# A helical minibinder against an Enterococcus sigma-70 factor

A tryptophan, set among other hydrophobic side chains and bordered by charged ones, marks this site on the DNA-directed RNA polymerase sigma-70 factor from Enterococcus. The binder has 65 residues and faces the site with two helices. All structures and effects described here are computed predictions, and real binding may differ.

Target sequence: MEANVKVIIERLTAKDFTGLELLIEHFSFNILSAIHQILNRPEDKSLVDDVANESFYKIWKNISRYDETKAAFSTWTSTIAKRTALDYKKKNIKQQQLVPLEEKQAELVAQETVLFEQEGFMSLIDQLSEEDQLIFLSYYYYNDAPKEIAENLNLSTDIIYNRLSRGKKKLKEQLLKGVERK

Starting binder sequence: PTREEEIEETVGLLRYARRQRQRLRRAGGPTQRERRTTRFLARLARRMARDFPRDRRVRRALRRL

Backbone model:
């Protein structure tokens, strides 16, 4: 067990709120990756942030049930995230049958800092491939280093930089099309 | 854990999230990582508060967040 994981588990078990900060900082990629395996369609994009938040809540509430002899912490947390994503997906399918699809038009400003706004960011990256969406969420939303992303995906760091660069170009092109619409 | 312990925990997290937001505002230039983590803490505290919608302590702490 890595030293960072042990500290996180100890602080969560002690109900120390700094444990939550560490959990968010170090396990957002694990959680996001698990969620993305389930929520990978355009209509799912609005759920990702809520499912991530609910997943962290469940980890916090249930840390005393974690048994390191039965599963690695990364596996246990990703299982919680996948189950949570499935529950939200089922609810969203039912609501789509009943809720109008009309969306409010929004003006977007093409800047990297704008990429961190929750609802706008998820909508923006929807046009990227599944893997690139995960890379963008990890880098821009969760502030993971490219080396960490590369390790988690079993890719080279150079590939991550290339994917970020190409994806930014694609998103910039789409943002310029949509800017100042009425 | 008892219901009272859960309420105290919820109030504690609401207050903690408020303190972290205030700390970042006084610092005057938080990183994007710090902003994101602080927002998630606040959202998590609000999520926990939904389990105790009538508790006066939770409501007071929630309003101040």
């Amino acid at each position: 067990m890595e030293a960072n994981v042990k500290v996180i588990i100890e602080r969560l078990t002690a109900k120390d709120f700094t444990g939550l900060e560490l959990l968010i900082e170090h396990f957002s990629f694990n959680i996001l990756s698990a969620i993305h395996q389930i929520l990978n369609r355009p209509e799912d994009k609005s759920l990702v942030d809520d499912v991530a938040n609910e997943s962290f809540y469940k980890i916090w509430k249930n840390i005393s049930r974690y048994d390191e002899t039965k599963a690695a912490f990364s596996t246990w947390t990703s299982t919680i995230a996948k189950r949570t994503a499935l529950d939200y997906k089922k609810k969203n399918i039912k609501q789509q049958q009943l809720v109008p699809l009309e969306e409010k038009q929004a003006e977007l400003v093409a800047q990297e800092t704008v990429l961190f706004e929750q609802e706008g960011f998820m909508s923006l990256i929807d046009q990227l491939s599944e893997e690139d969406q995960l890379i963008f969420l990890s880098y821009y939303y969760y502030n993971d280093a490219p080396k960490e992303i590369a390790e988690n995906l079993n890719l080279s760091t150079d590939i991550i930089y290339n994917r970020l660069s190409r994806g930014k170009k694609k998103l910039k092109e789409q943002l310029l099309k949509g800017v100042e619409r009425k | 854990p008892t219901r009272e312990e859960e309420i105290e925990e919820t109030v504690g997290l609401l207050r903690y999230a408020r303190r972290q937001r205030q700390r970042l505002r006084r610092a005057g230039g938080p990183t994007q990582r710090e902003r994101r983590t602080t927002r998630f803490l606040a959202r998590l505290a609000r999520r926990m508060a939904r389990d105790f919608p009538r508790d006066r302590r939770v409501r007071r702490a929630l309003r101040r967040l």

Every mutation is in the binder. Each variant is built from and compared with the running best, initially the starting design.

## Helix 2 and the charged rim

R36G/R43S/L44W is predicted to bind far more weakly. Beforehand, binder R36 lies against target Y141 and Y142, binder R43 forms a salt bridge with target D49, and binder L44 rests on target L20 and Y57. The variant cannot be placed reliably, and no single mutation can be blamed.

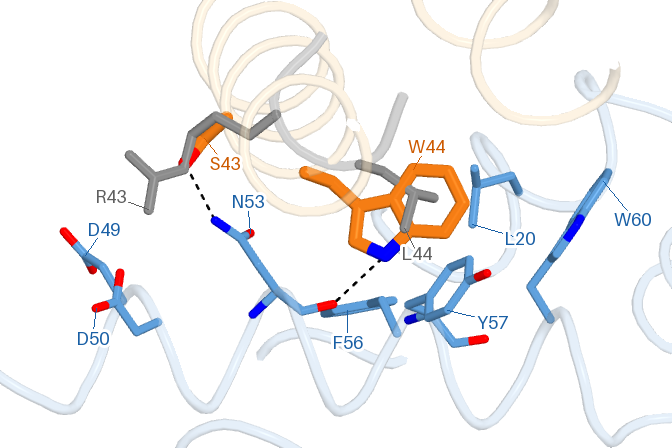
L44W and R43S near target L20, D49 and Y57, with old side chains in gray, new ones in orange and target residues in blue. In every panel, a dashed line is a polar contact in that particular model; the text goes by what most predictions agree on, which may be fewer bonds.

Q20R leaves predicted affinity about the same. The glutamine only grazes target E21, whereas the arginine forms a salt bridge with it. The binder shifts, gaining contacts with target N143 and D144 but losing the bridge from its E6 to target K61, so the changes may cancel.

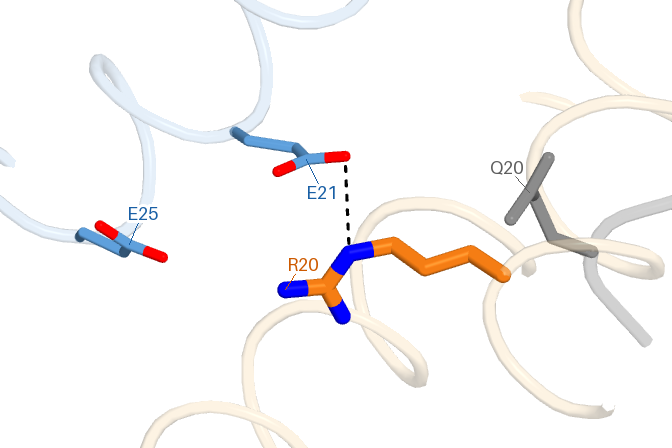
Q20R beside target E21 and E25.

With R36K, the modelled interaction is essentially unchanged. The lysine gives up the arginine's packing against target Y141 and Y142 and only brushes target S28, which suggests that this packing contributes little.

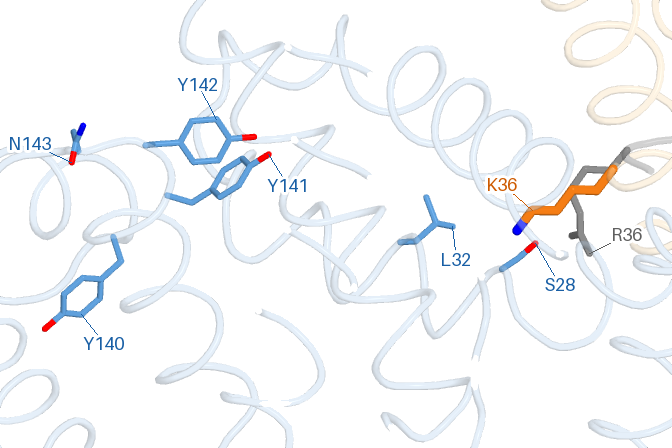
R36K with target S28, Y141 and Y142.

## The hydrophobic patch around target L20

L44N is predicted to bind about as tightly as the running best. The leucine's packing gives way to light contact with target L20, N53, F56 and Y57. A smaller, polar residue seems tolerated, although a new salt bridge from binder R36 to target D144 in the shifted pose may compensate.

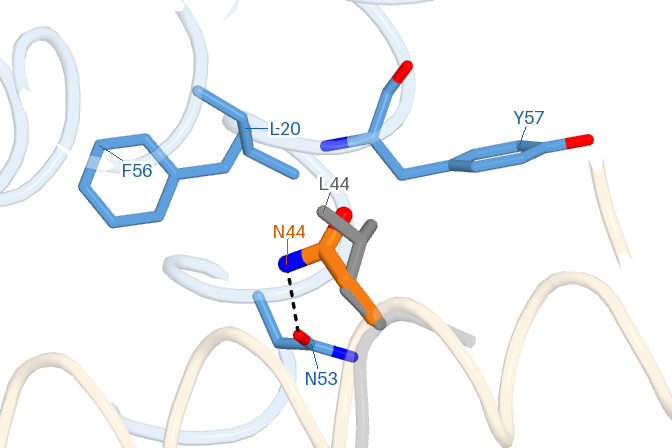
L44N among target L20, N53, F56 and Y57.

L13Q sharply decreases predicted affinity. The leucine sits against target F17 and L20, and the variant has no dependable pose. A polar amide is probably a poor partner for these side chains, which offer it no hydrogen bonds.

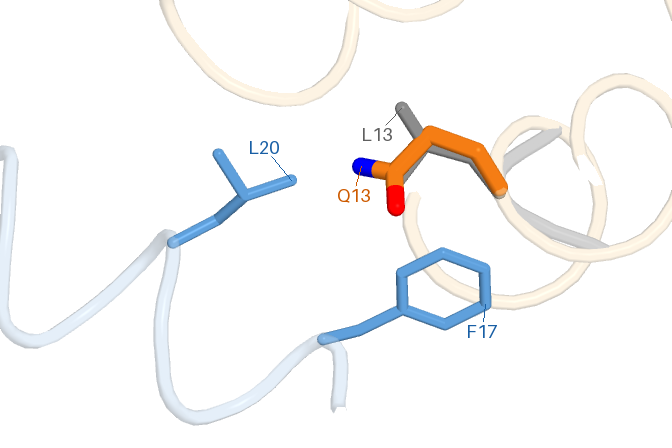
L13Q with target F17 and L20, the variant superimposed on the earlier design's pose.

L44F makes the modelled interaction much weaker. The ring still contacts target L20 and Y57 and adds target F56, so the contacts alone do not explain the loss. The binder shifts, perhaps because the rigid ring needs more room than leucine or asparagine. The starting design remains the running best.

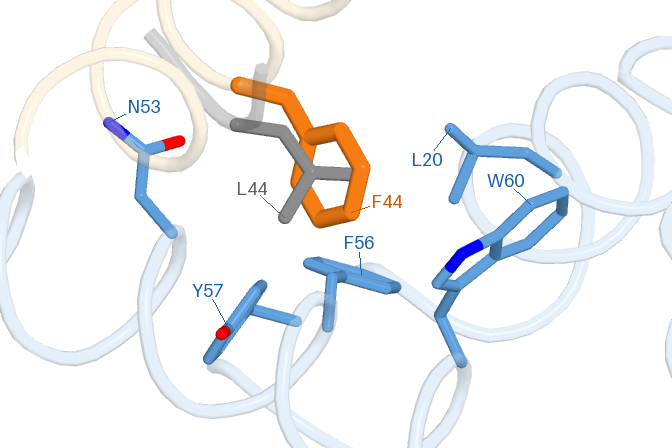
L44F with target L20, F56 and Y57.

## The surface around target F17, E21 and I24

Y16F/Q20R/Q32G is predicted to bind more tightly and becomes the running best. Binder F16 loses the tyrosine's hydrogen bond to target E21 but keeps its packing against target F17 and E21 and adds target T18. In the shifted pose, binder R20 forms salt bridges with target E21 and E25, binder R23 with target E21, and binder E9 with target K61. Binder position 32 has no stable contact before or after. Since Q20R alone is neutral, the gain appears to need at least one of the other mutations.

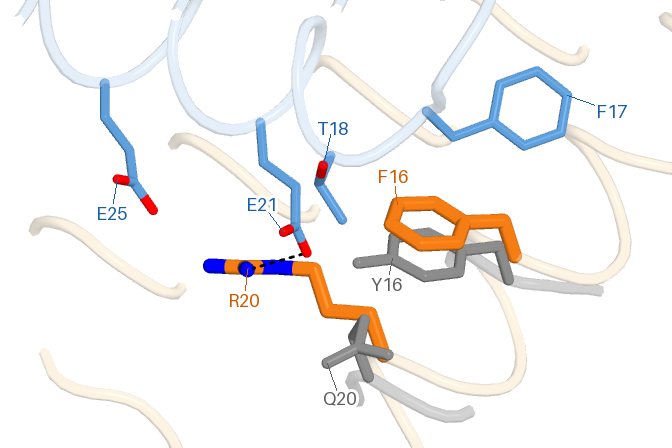
Y16F and Q20R with target F17, T18, E21 and E25.

Predicted affinity falls steeply with L41K. The leucine rests against target I24, and the variant has no reliable pose. The likely cost is placing a charge where two nonpolar side chains meet.

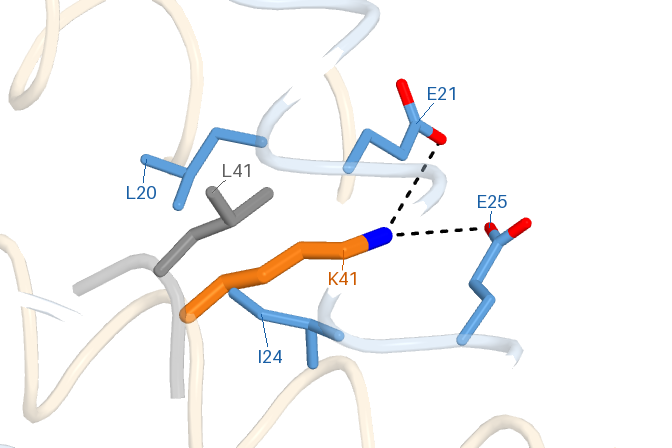
L41K near target L20, E21, I24 and E25.

L13P/F16Y/R33A is predicted to bind much more weakly. Binder P13 keeps contact with target F17 but loses target L20, while binder Y16 restores the hydrogen bond to target E21. R33A removes a marginal contact with target E25. Binder E9 also loses its hold on target F17 and W60. Proline may distort helix 1, but its effect is not isolated here.

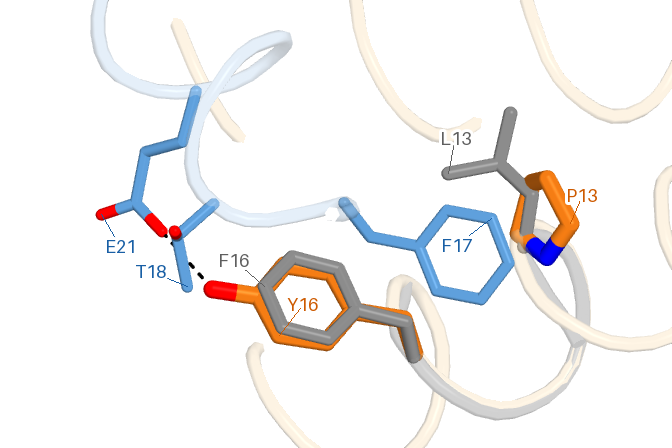
F16Y and L13P with target F17, T18 and E21, the old binder superimposed on the new pose.

L41A greatly weakens the modelled interaction. Again the binder cannot be placed with confidence. Alanine adds no charge but is probably too short to replace leucine against target I24. Together with L41K, this suggests that the position needs both reach and nonpolar character.

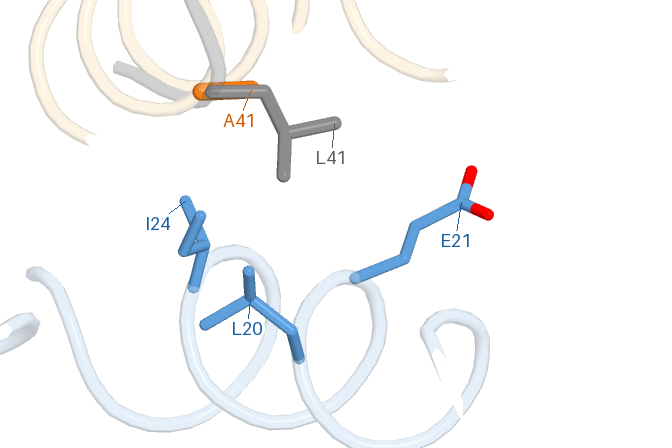
L41A near target L20, E21 and I24.

## Target E54, Y57 and the adjoining patch

With L44R, predicted affinity decreases. The arginine keeps contact with target Y57 and forms a salt bridge with target E54, but leaves target L20. As the binder shifts, its L13 also loses target L20. The new charge pairs, including binder R36 with target D49, apparently do not repay the disturbed packing.

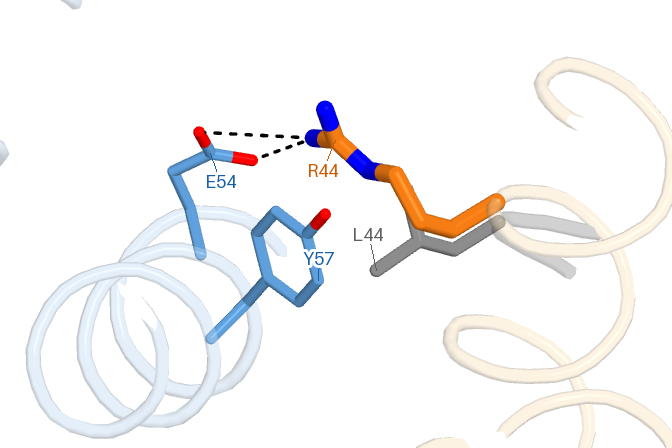
L44R with target E54 and Y57, the old binder superimposed on the new pose.

L13M/R23Y/R47Q is predicted to bind far more weakly. Binder M13 preserves the packing against target F17 and L20. R23Y removes a salt bridge to target E21, and R47Q removes both a bridge to target E54 and contact with target Y57. Losing positive charges opposite an acidic surface is a plausible cause, though methionine may also fit less well.

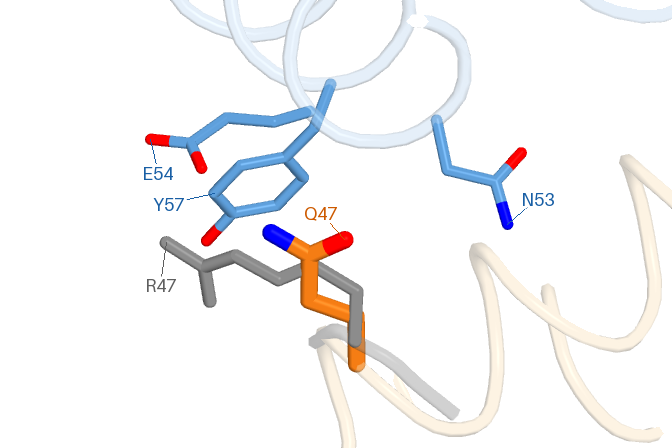
R47Q with target N53, E54 and Y57.

The modelled interaction gets much weaker with F16I/R39K/L44F. In the running best, binder F16 covers target F17, T18 and E21, binder R39 skims target D49, and binder L44 meets target L20 and Y57. The variant yields no trustworthy pose. L44F, already unfavorable alone in the starting design, could account for the loss, leaving the other mutations unresolved.

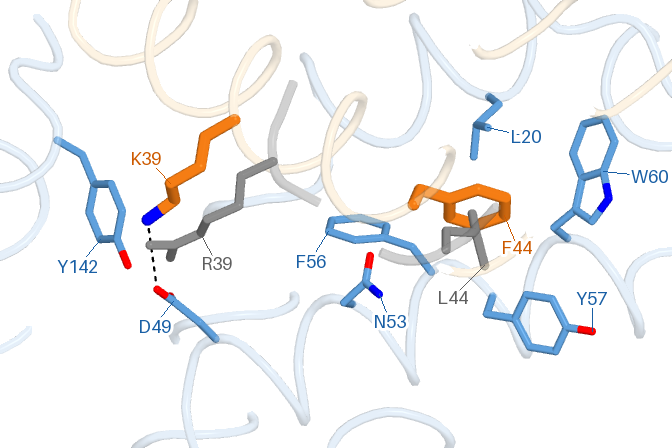
L44F and R39K near target L20, D49, F56 and Y57.

## From target I24 to W60 and K61

F40S increases predicted affinity and is carried forward. The phenylalanine contacts target I24, A52 and F56, whereas the serine keeps only target I24. The hydrogen bond from binder R36 to target S28 also disappears. These losses do not explain the gain, though relief of crowding is one possibility.

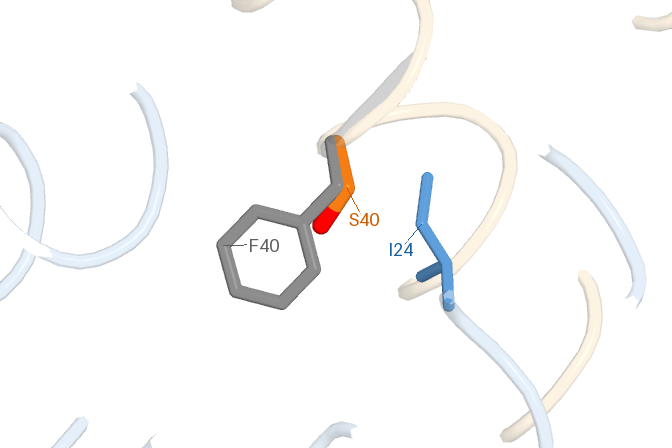
F40S beside target I24, the old binder superimposed on the new pose.

M48F is predicted to bind more tightly and joins the running best. The methionine reaches target Y57, while the phenylalanine spans target Y57 and W60. Packing a ring against this aromatic pair seems to outweigh losses elsewhere, including the salt bridge from binder R20 to target E25.

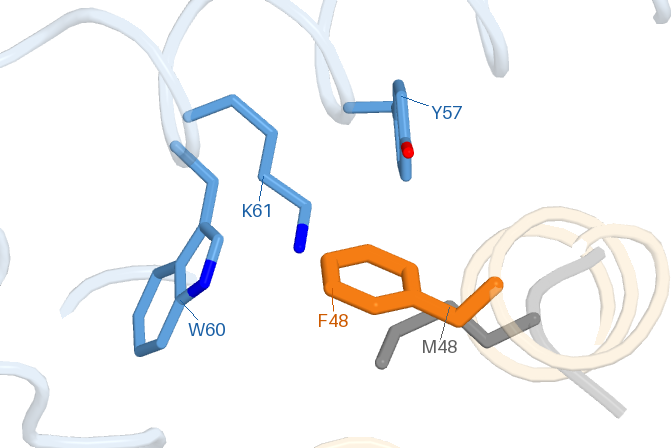
M48F with target Y57, W60 and K61.

E6I weakens the modelled interaction and is not kept. The glutamate makes only glancing contact with target K61, and the isoleucine has no steady partner. Salt bridges appear from binder R20 and R50 to target E25 and E54, respectively, so the contacts do not explain the decline. Longer-range attraction between the glutamate and target K61 may matter.

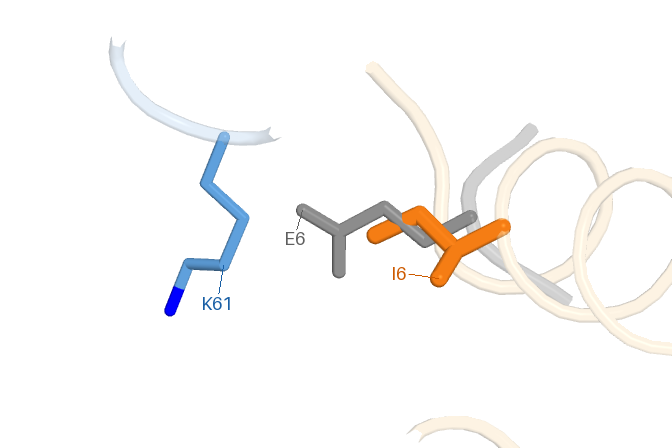
E6I beside target K61.

## The whole interface

The best design overall carries Y16F/Q20R/Q32G/F40S/M48F. It is predicted to bind far more tightly than the starting design, and its interface is modelled with confidence.

Final binder sequence: PTREEEIEETVGLLRFARRRRQRLRRAGGPTGRERRTTRSLARLARRFARDFPRDRRVRRALRRL

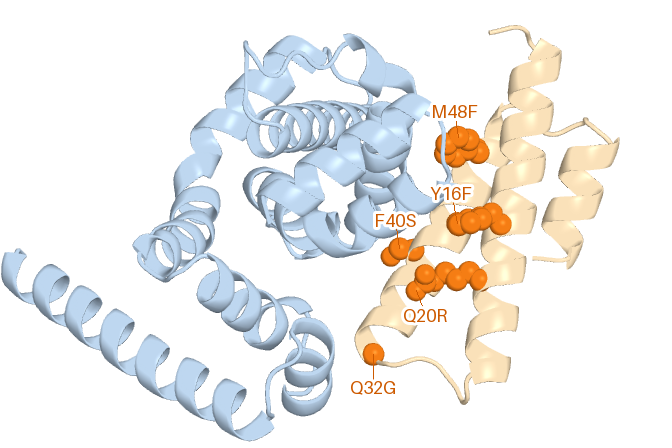
The final complex, with the target in pale blue, the binder in pale orange and side chains that differ from the start as orange spheres.

The predictions favor a nonpolar center, with binder L13 against target F17 and L20, and binder L41 against target I24. Aromatic rings flank it: binder F48 lies on target Y57 and W60, and binder F16, supported only in combination, lies on target F17. Binder position 44 accepts a moderately sized leucine or asparagine, and position 40 does better with serine than with phenylalanine.

Around this center, the favored design matches the target's charges. Binder R20 and R23 meet target E21, binder R43 and R47 meet target D49 and E54, and binder E9 meets target K61 while hydrogen bonding to target W60. None of these pairs is shown to raise predicted affinity on its own.

In the binder, the predictions argue against glutamine at position 13, and probably proline, against lysine or alanine at 41, against bulky or long side chains at 44, and against exchanging the glutamate at 6 for isoleucine.